The target is an ACT domain-containing protein from Clostridia.

Target sequence: MAITQLSAFLENTPGTLYQAVAAISDAGVNIRALSVADTKDFGILRMIVSDIDKTKEVLSDNLIAAETKVIAAKMSDEAGALKKILAIIQATGVNIEYVYAFTSAIAGSAYVVLRVDDVESAEAVLSGSGIETLSDEDLNTLL

Starting minibinder sequence: MSEKEKIIKKFLKYADSEEKFDRLVDAILDLFKGKNINEKEIKEFKKAARESRKKRKELVRILSKFLSKLGLN

A model of the two together, with the target as the first chain:
Amino acid sequence: MAITQLSAFLENTPGTLYQAVAAISDAGVNIRALSVADTKDFGILRMIVSDIDKTKEVLSDNLIAAETKVIAAKMSDEAGALKKILAIIQATGVNIEYVYAFTSAIAGSAYVVLRVDDVESAEAVLSGSGIETLSDEDLNTLL
Amino acid sequence: MSEKEKIIKKFLKYADSEEKFDRLVDAILDLFKGKNINEKEIKEFKKAARESRKKRKELVRILSKFLSKLGLN
Repeated sequence: MAITQLSAFLENTPGTLYQAVAAISDAGVNIRALSVADTKDFGILRMIVSDIDKTKEVLSDNLIAAETKVIAAKMSDEAGALKKILAIIQATGVNIEYVYAFTSAIAGSAYVVLRVDDVESAEAVLSGSGIETLSDEDLNTLL
Repeated sequence: MSEKEKIIKKFLKYADSEEKFDRLVDAILDLFKGKNINEKEIKEFKKAARESRKKRKELVRILSKFLSKLGLN
């Protein structure tokens, strides 16, 4: 199962990231994972959040935002856990666009977010290889 | 304001800078990557948008058409 990433376009000026994060936090939304991809003038804030609809509402007047399907994959307790996940996907020929981590463990386990060009194929091969993935429903119940 | 209107406003804001305009094109395409538009259509959009950068009415028309293909209102 895939999860929903929320991406927000940011102008790369002082305080823009803080103001976005503060607005989300002030609305009572937990940011579970975060990555900023930026250029000289612009950036994209990528987030896994506890409340997608409230986050969109908070951002709606000031920021361009989009939903993207991504994979949240559980990393095992061993060295090379990320390598294992990447190797499974690489064997399929599915392209990995980017990877980032959850900010904290969920039920004692570390997770990574994977943006891929074929979400259904990548999720299927991860699941078939015994890699646990999260759904949006799983995220909602883990509060 | 709709997501389409917000995007068009950003492109008009940066229309006078070729460098910033090109970066905005790439950022917006990355934001909506994986939508129902193929690589050929993306390349055609990039070319049309760049050629129309300083032609406000034409740029708005090109952006509105492309963003509607992405499912934006």

All structures and mutational effects described here are computational predictions, not experimental measurements.

The first mutant carries K to N at position 20, in helix 2 of the binder, and the mutation is predicted to be harmful. The lysine rests against target D41, whereas the asparagine also hydrogen bonds to it and reaches target F42. Elsewhere, binder K6 loses its hydrogen bond to the backbone of target L63, which may outweigh the local gain. The starting design remains the parent, the best design so far and the basis of the next mutant.

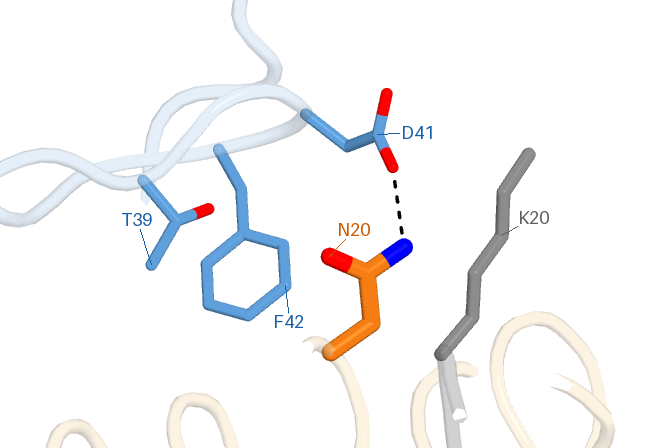
K to N at binder position 20, with the old side chain in gray, the new one in orange and target T39, D41 and F42 in blue. Dashes in these pictures mark polar contacts in a single prediction; only those that persist from model to model count as bonds in the text.

F to T at position 66, in helix 4, is predicted to be harmful. The phenylalanine has no stable contact with the target, yet with threonine the binder cannot be placed reliably. Interface contacts do not explain this, although the large nonpolar ring may support the binder's own fold.

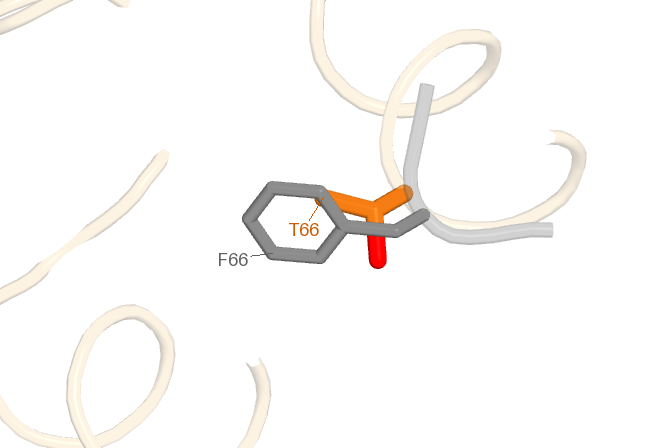
F to T at binder position 66, with no target residue near enough to be drawn.

A to T at position 27, in helix 2, is predicted to be helpful. Alanine touches only target F9, while threonine extends to target F42 and I44 as well. The somewhat larger, branched side chain probably fills space over this hydrophobic patch that alanine leaves empty. This mutant becomes the parent.

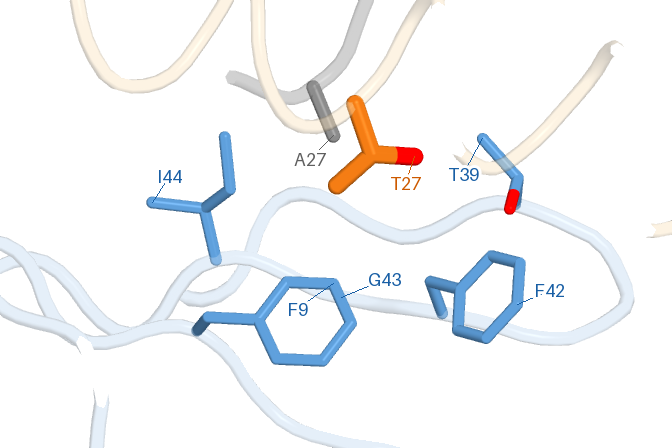
A to T at binder position 27, shown with target F9, T39, F42, G43 and I44.

In helix 1, Y to K at position 14 is predicted to be very harmful. The tyrosine hydrogen bonds to target E11 and lies against both E11 and F42, and the lysine mutant has no dependable binding arrangement. Lysine could in principle pair with the glutamate, but charge appears to be no substitute for an aromatic ring bearing a hydroxyl group.

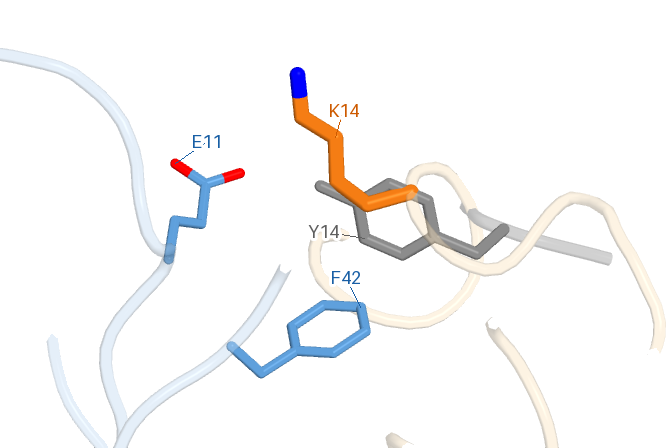
Y to K at binder position 14, beside target E11 and F42.

The mutation E to S at position 3, early in helix 1, is predicted to be harmful. In the parent, the glutamate only grazes target L63, I64 and A65, and serine makes no lasting contact at all. Even this light contact may be useful, or serine may simply support the helix less well.

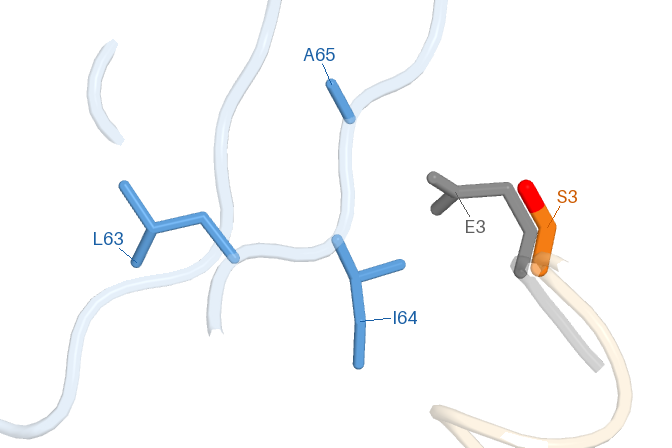
E to S at binder position 3, near target L63, I64 and A65.

G to E at position 34, in the loop after helix 2, is predicted to be strongly harmful. The glycine just brushes target R115. Although glutamate offers a complementary charge, the mutant cannot be positioned on the target with confidence. So faint a contact explains little, and the loop may instead depend on a backbone conformation that glycine adopts most easily.

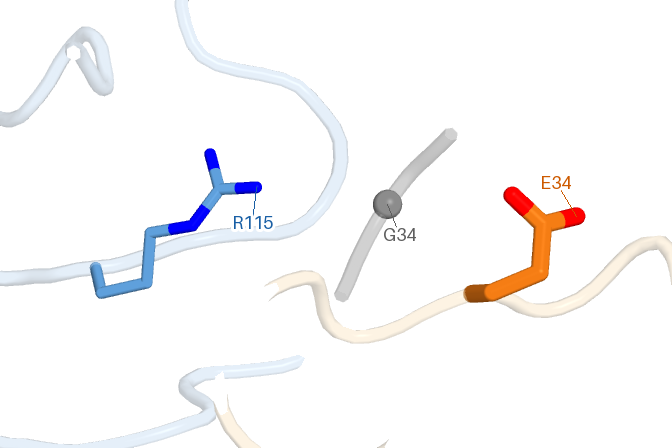
G to E at binder position 34, shown with target R115.

Within helix 2, I to L at position 28 is predicted to be harmful. Isoleucine sits against target F9, whereas leucine has no consistent partner on the target, and binder K6 also loses its contact with target I64. Since the two side chains are isomers, the difference probably lies in their shape.

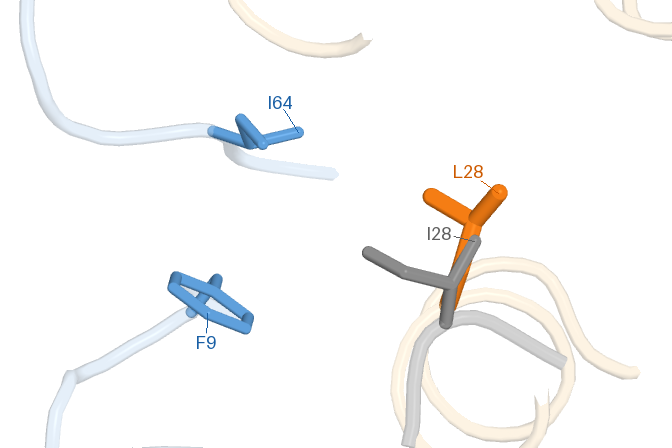
I to L at binder position 28, near target F9 and I64.

L to F at position 31, also in helix 2, is predicted to be very harmful. The leucine nestles among target S7, A8, I44, I64 and A66, and phenylalanine keeps these neighbours while adding F9. Contacts shift elsewhere, however. Binder K10 and K20 gain some, but binder K6 loses its backbone hydrogen bond with target S60 and its contact with I64, and binder L24 parts from target F42. The ring seems too bulky to fit without displacing the surrounding interface.

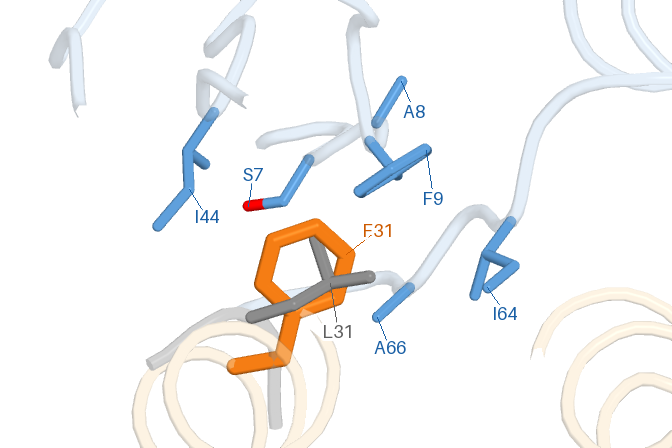
L to F at binder position 31, among target S7, A8, F9, I44, I64 and A66.

In helix 1, K to L at position 10 is predicted to be helpful. The lysine lies on target F9 and forms a salt bridge with target E11. Leucine gives up the salt bridge, retains F9 and reaches target I64. Nonpolar packing appears to be worth more here than the charge pair, perhaps because binder K13 and Y14 can still engage target E11. The mutation joins T27 in the new parent.

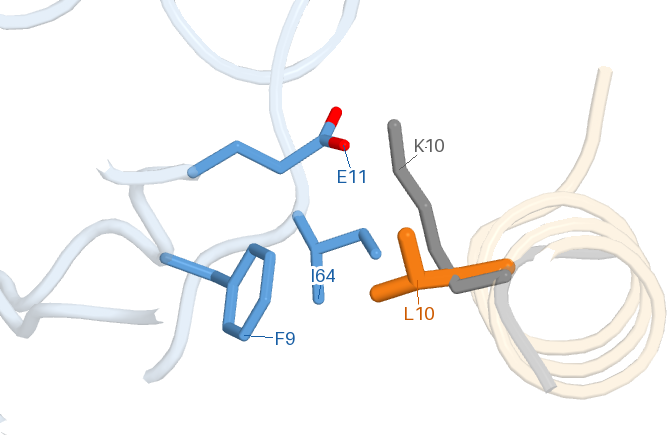
K to L at binder position 10, shown with target F9, E11 and I64.

Y to I at position 14 is predicted to be severely harmful. Isoleucine cannot reproduce the tyrosine's hydrogen bond to target E11 and has no flat ring to lay against E11 and F42, and no reliable complex emerges. As neither lysine nor isoleucine serves, the site probably needs the combination of aromatic surface and polar tip that tyrosine provides.

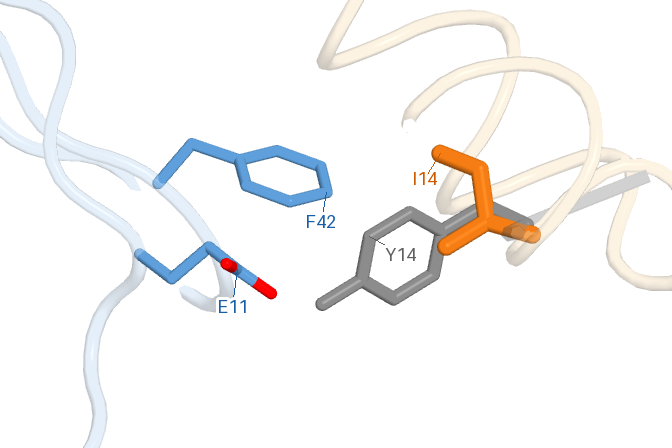
Y to I at binder position 14, with the mutant laid onto the parent's pose beside target E11 and F42.

The mutation L to T at position 31 is predicted to be very harmful. In this parent the leucine packs against target S7, I44 and A66, while threonine only skims these residues and F9. Binder L10 gains a contact with target E11, but binder K6 loses its bond to the backbone of target L63. Threonine is probably too short and polar for a site where phenylalanine seems too large.

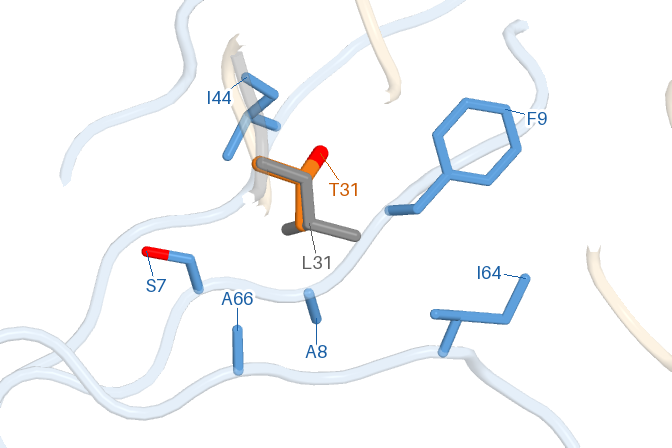
L to T at binder position 31, among target S7, A8, F9, I44, I64 and A66.

I to Y at position 7, in helix 1, is predicted to be harmful. Both side chains rest on target I64, so the larger tyrosine finds no new partner, and the hydrogen bond from binder K6 to the backbone of target L63 is again lost. The added bulk may nudge the neighbouring lysine out of place.

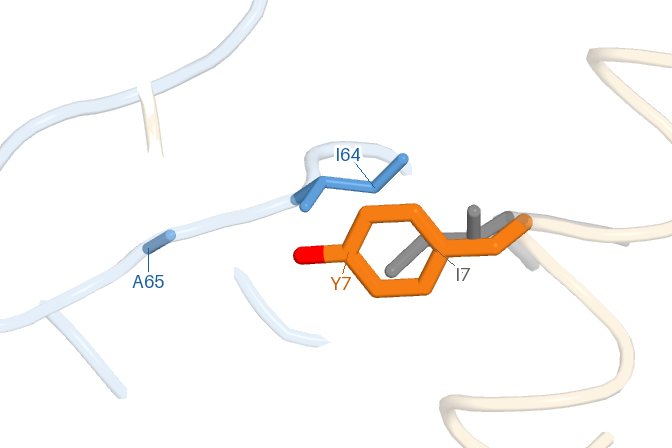
I to Y at binder position 7, beside target I64 and A65.

In the loop after helix 2, K to Y at position 35 is predicted to be helpful. The lysine has no persistent contact with the target, whereas tyrosine leans on target A66 and hydrogen bonds to the backbone of target E67. It apparently gives the loop an extra anchor on this strand. The mutation is carried forward with L10 and T27.

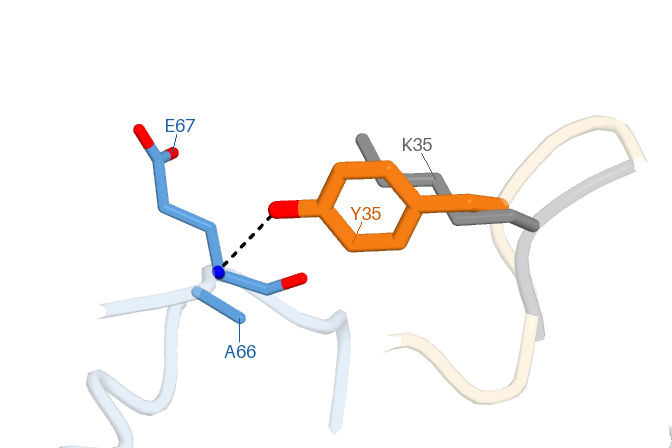
K to Y at binder position 35, shown with target A66 and E67.

K to L at position 6, in helix 1, is predicted to be strongly harmful. The lysine hydrogen bonds to the backbone of target S60 and L63 and lies along target I64. Leucine touches L63 and I64, but its side chain cannot donate hydrogen bonds. Farther away, binder Y14 stops packing against target E11, and binder R23 leaves target K40. The lysine's bonds probably help to align the whole binder, which would explain why a substitution that suits position 10 does not suit this one.

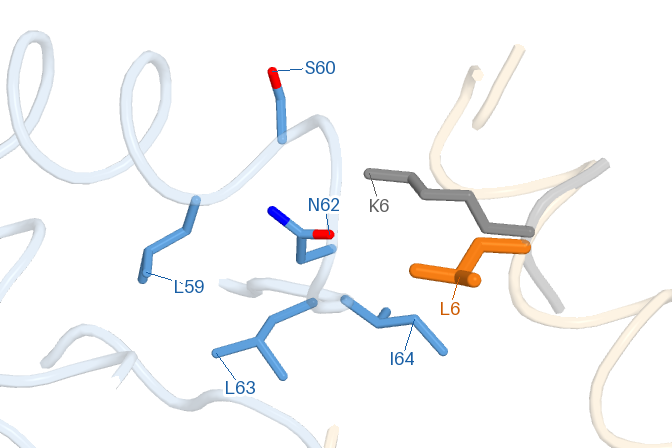
K to L at binder position 6, near target L59, S60, N62, L63 and I64.

L to G at position 31 is predicted to be severely harmful. The leucine's packing with target S7, I44, I64 and A66 gives way to glancing contacts with S7, I44 and R46. Nearby binder residues find new contacts, but binder Y35 loses its hold on target A66 and E67. Glycine probably leaves a cavity and loosens the helix. Together with phenylalanine and threonine, it suggests a site closely matched to leucine's size and shape.

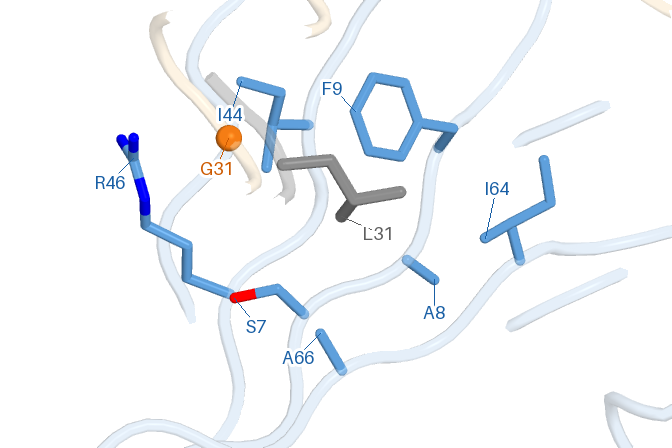
L to G at binder position 31, among target S7, A8, F9, I44, R46, I64 and A66.

In helix 2, L to D at position 24 is predicted to be very harmful. The leucine lies against target F9 and F42, and with aspartate the binder has no well-defined placement. The likely cause is the cost of drawing a charged group out of water and onto aromatic rings that cannot compensate for it.

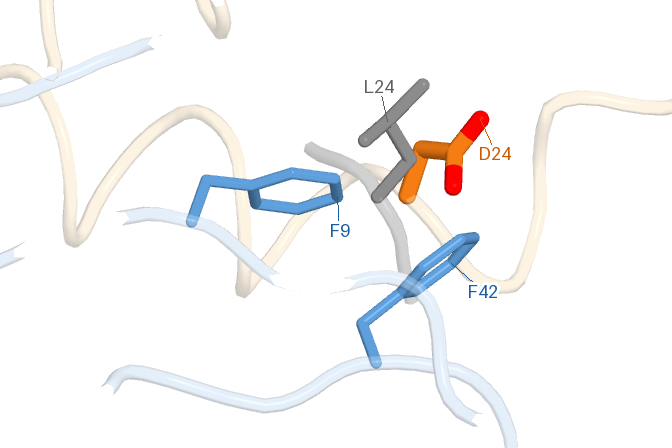
L to D at binder position 24, with the mutant laid onto the parent's pose beside target F9 and F42.

The mutation Y to H at position 35 is predicted to be harmful. Histidine preserves the hydrogen bond to the backbone of target E67 but loses the tyrosine's contact with target A66. This suggests that the benefit of tyrosine depends partly on the packing of its larger ring, and the parent keeps Y35.

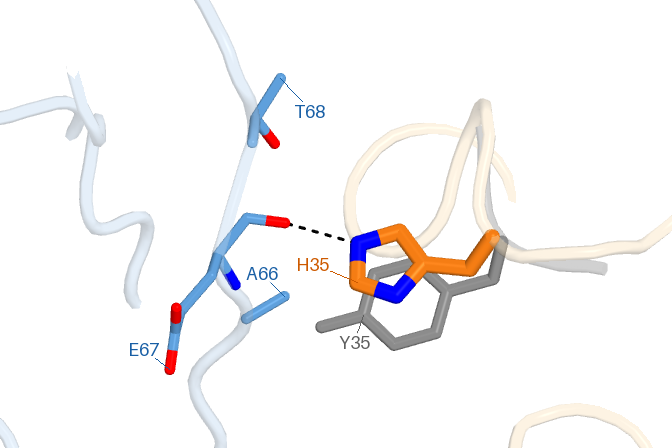
Y to H at binder position 35, shown with target A66, E67 and T68.

The best design overall combines A to T at position 27, K to L at position 10 and K to Y at position 35. It is predicted to be far better than the starting design, and its interface is modelled with confidence.

Final minibinder sequence: MSEKEKIIKLFLKYADSEEKFDRLVDTILDLFKGYNINEKEIKEFKKAARESRKKRKELVRILSKFLSKLGLN

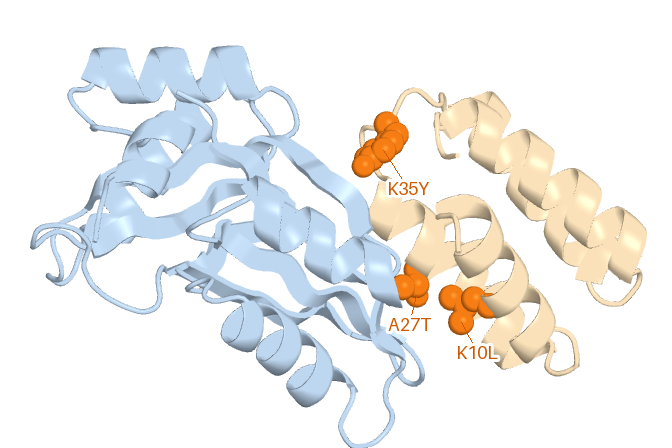
The final complex, with the target in pale blue, the binder in pale orange and the side chains that differ from the start as orange spheres.

Against this target, the predictions favor a binder that covers the hydrophobic surface of target F9, F42, I44, I64 and A66 with closely fitting side chains. Binder I7, L10, L24, T27, I28, L31 and F32 supply this cover. Leucine is preferred to lysine at position 10, threonine to alanine at position 27, and isoleucine to the alternatives tried at positions 7 and 28. Position 31 strongly favors leucine over the larger and smaller residues tried.

Around this core, the predictions favor side chains that both pack and hydrogen bond: lysine at position 6 for the backbone of target S60 and L63, tyrosine at position 14 for target E11 and F42, and tyrosine at position 35 for target A66 and E67. Binder K13, R23, D30 and K33 form modelled salt bridges with target E11, D41, R46 and E97, respectively, although no mutant tests their value. The predictions argue against a negative charge at position 24, extra bulk at positions 7 and 31, and changes that disturb the hydrogen bonds of binder K6. They also favor retaining binder E3, K20, G34 and F66, so a residue with little or no target contact should not be assumed free to change.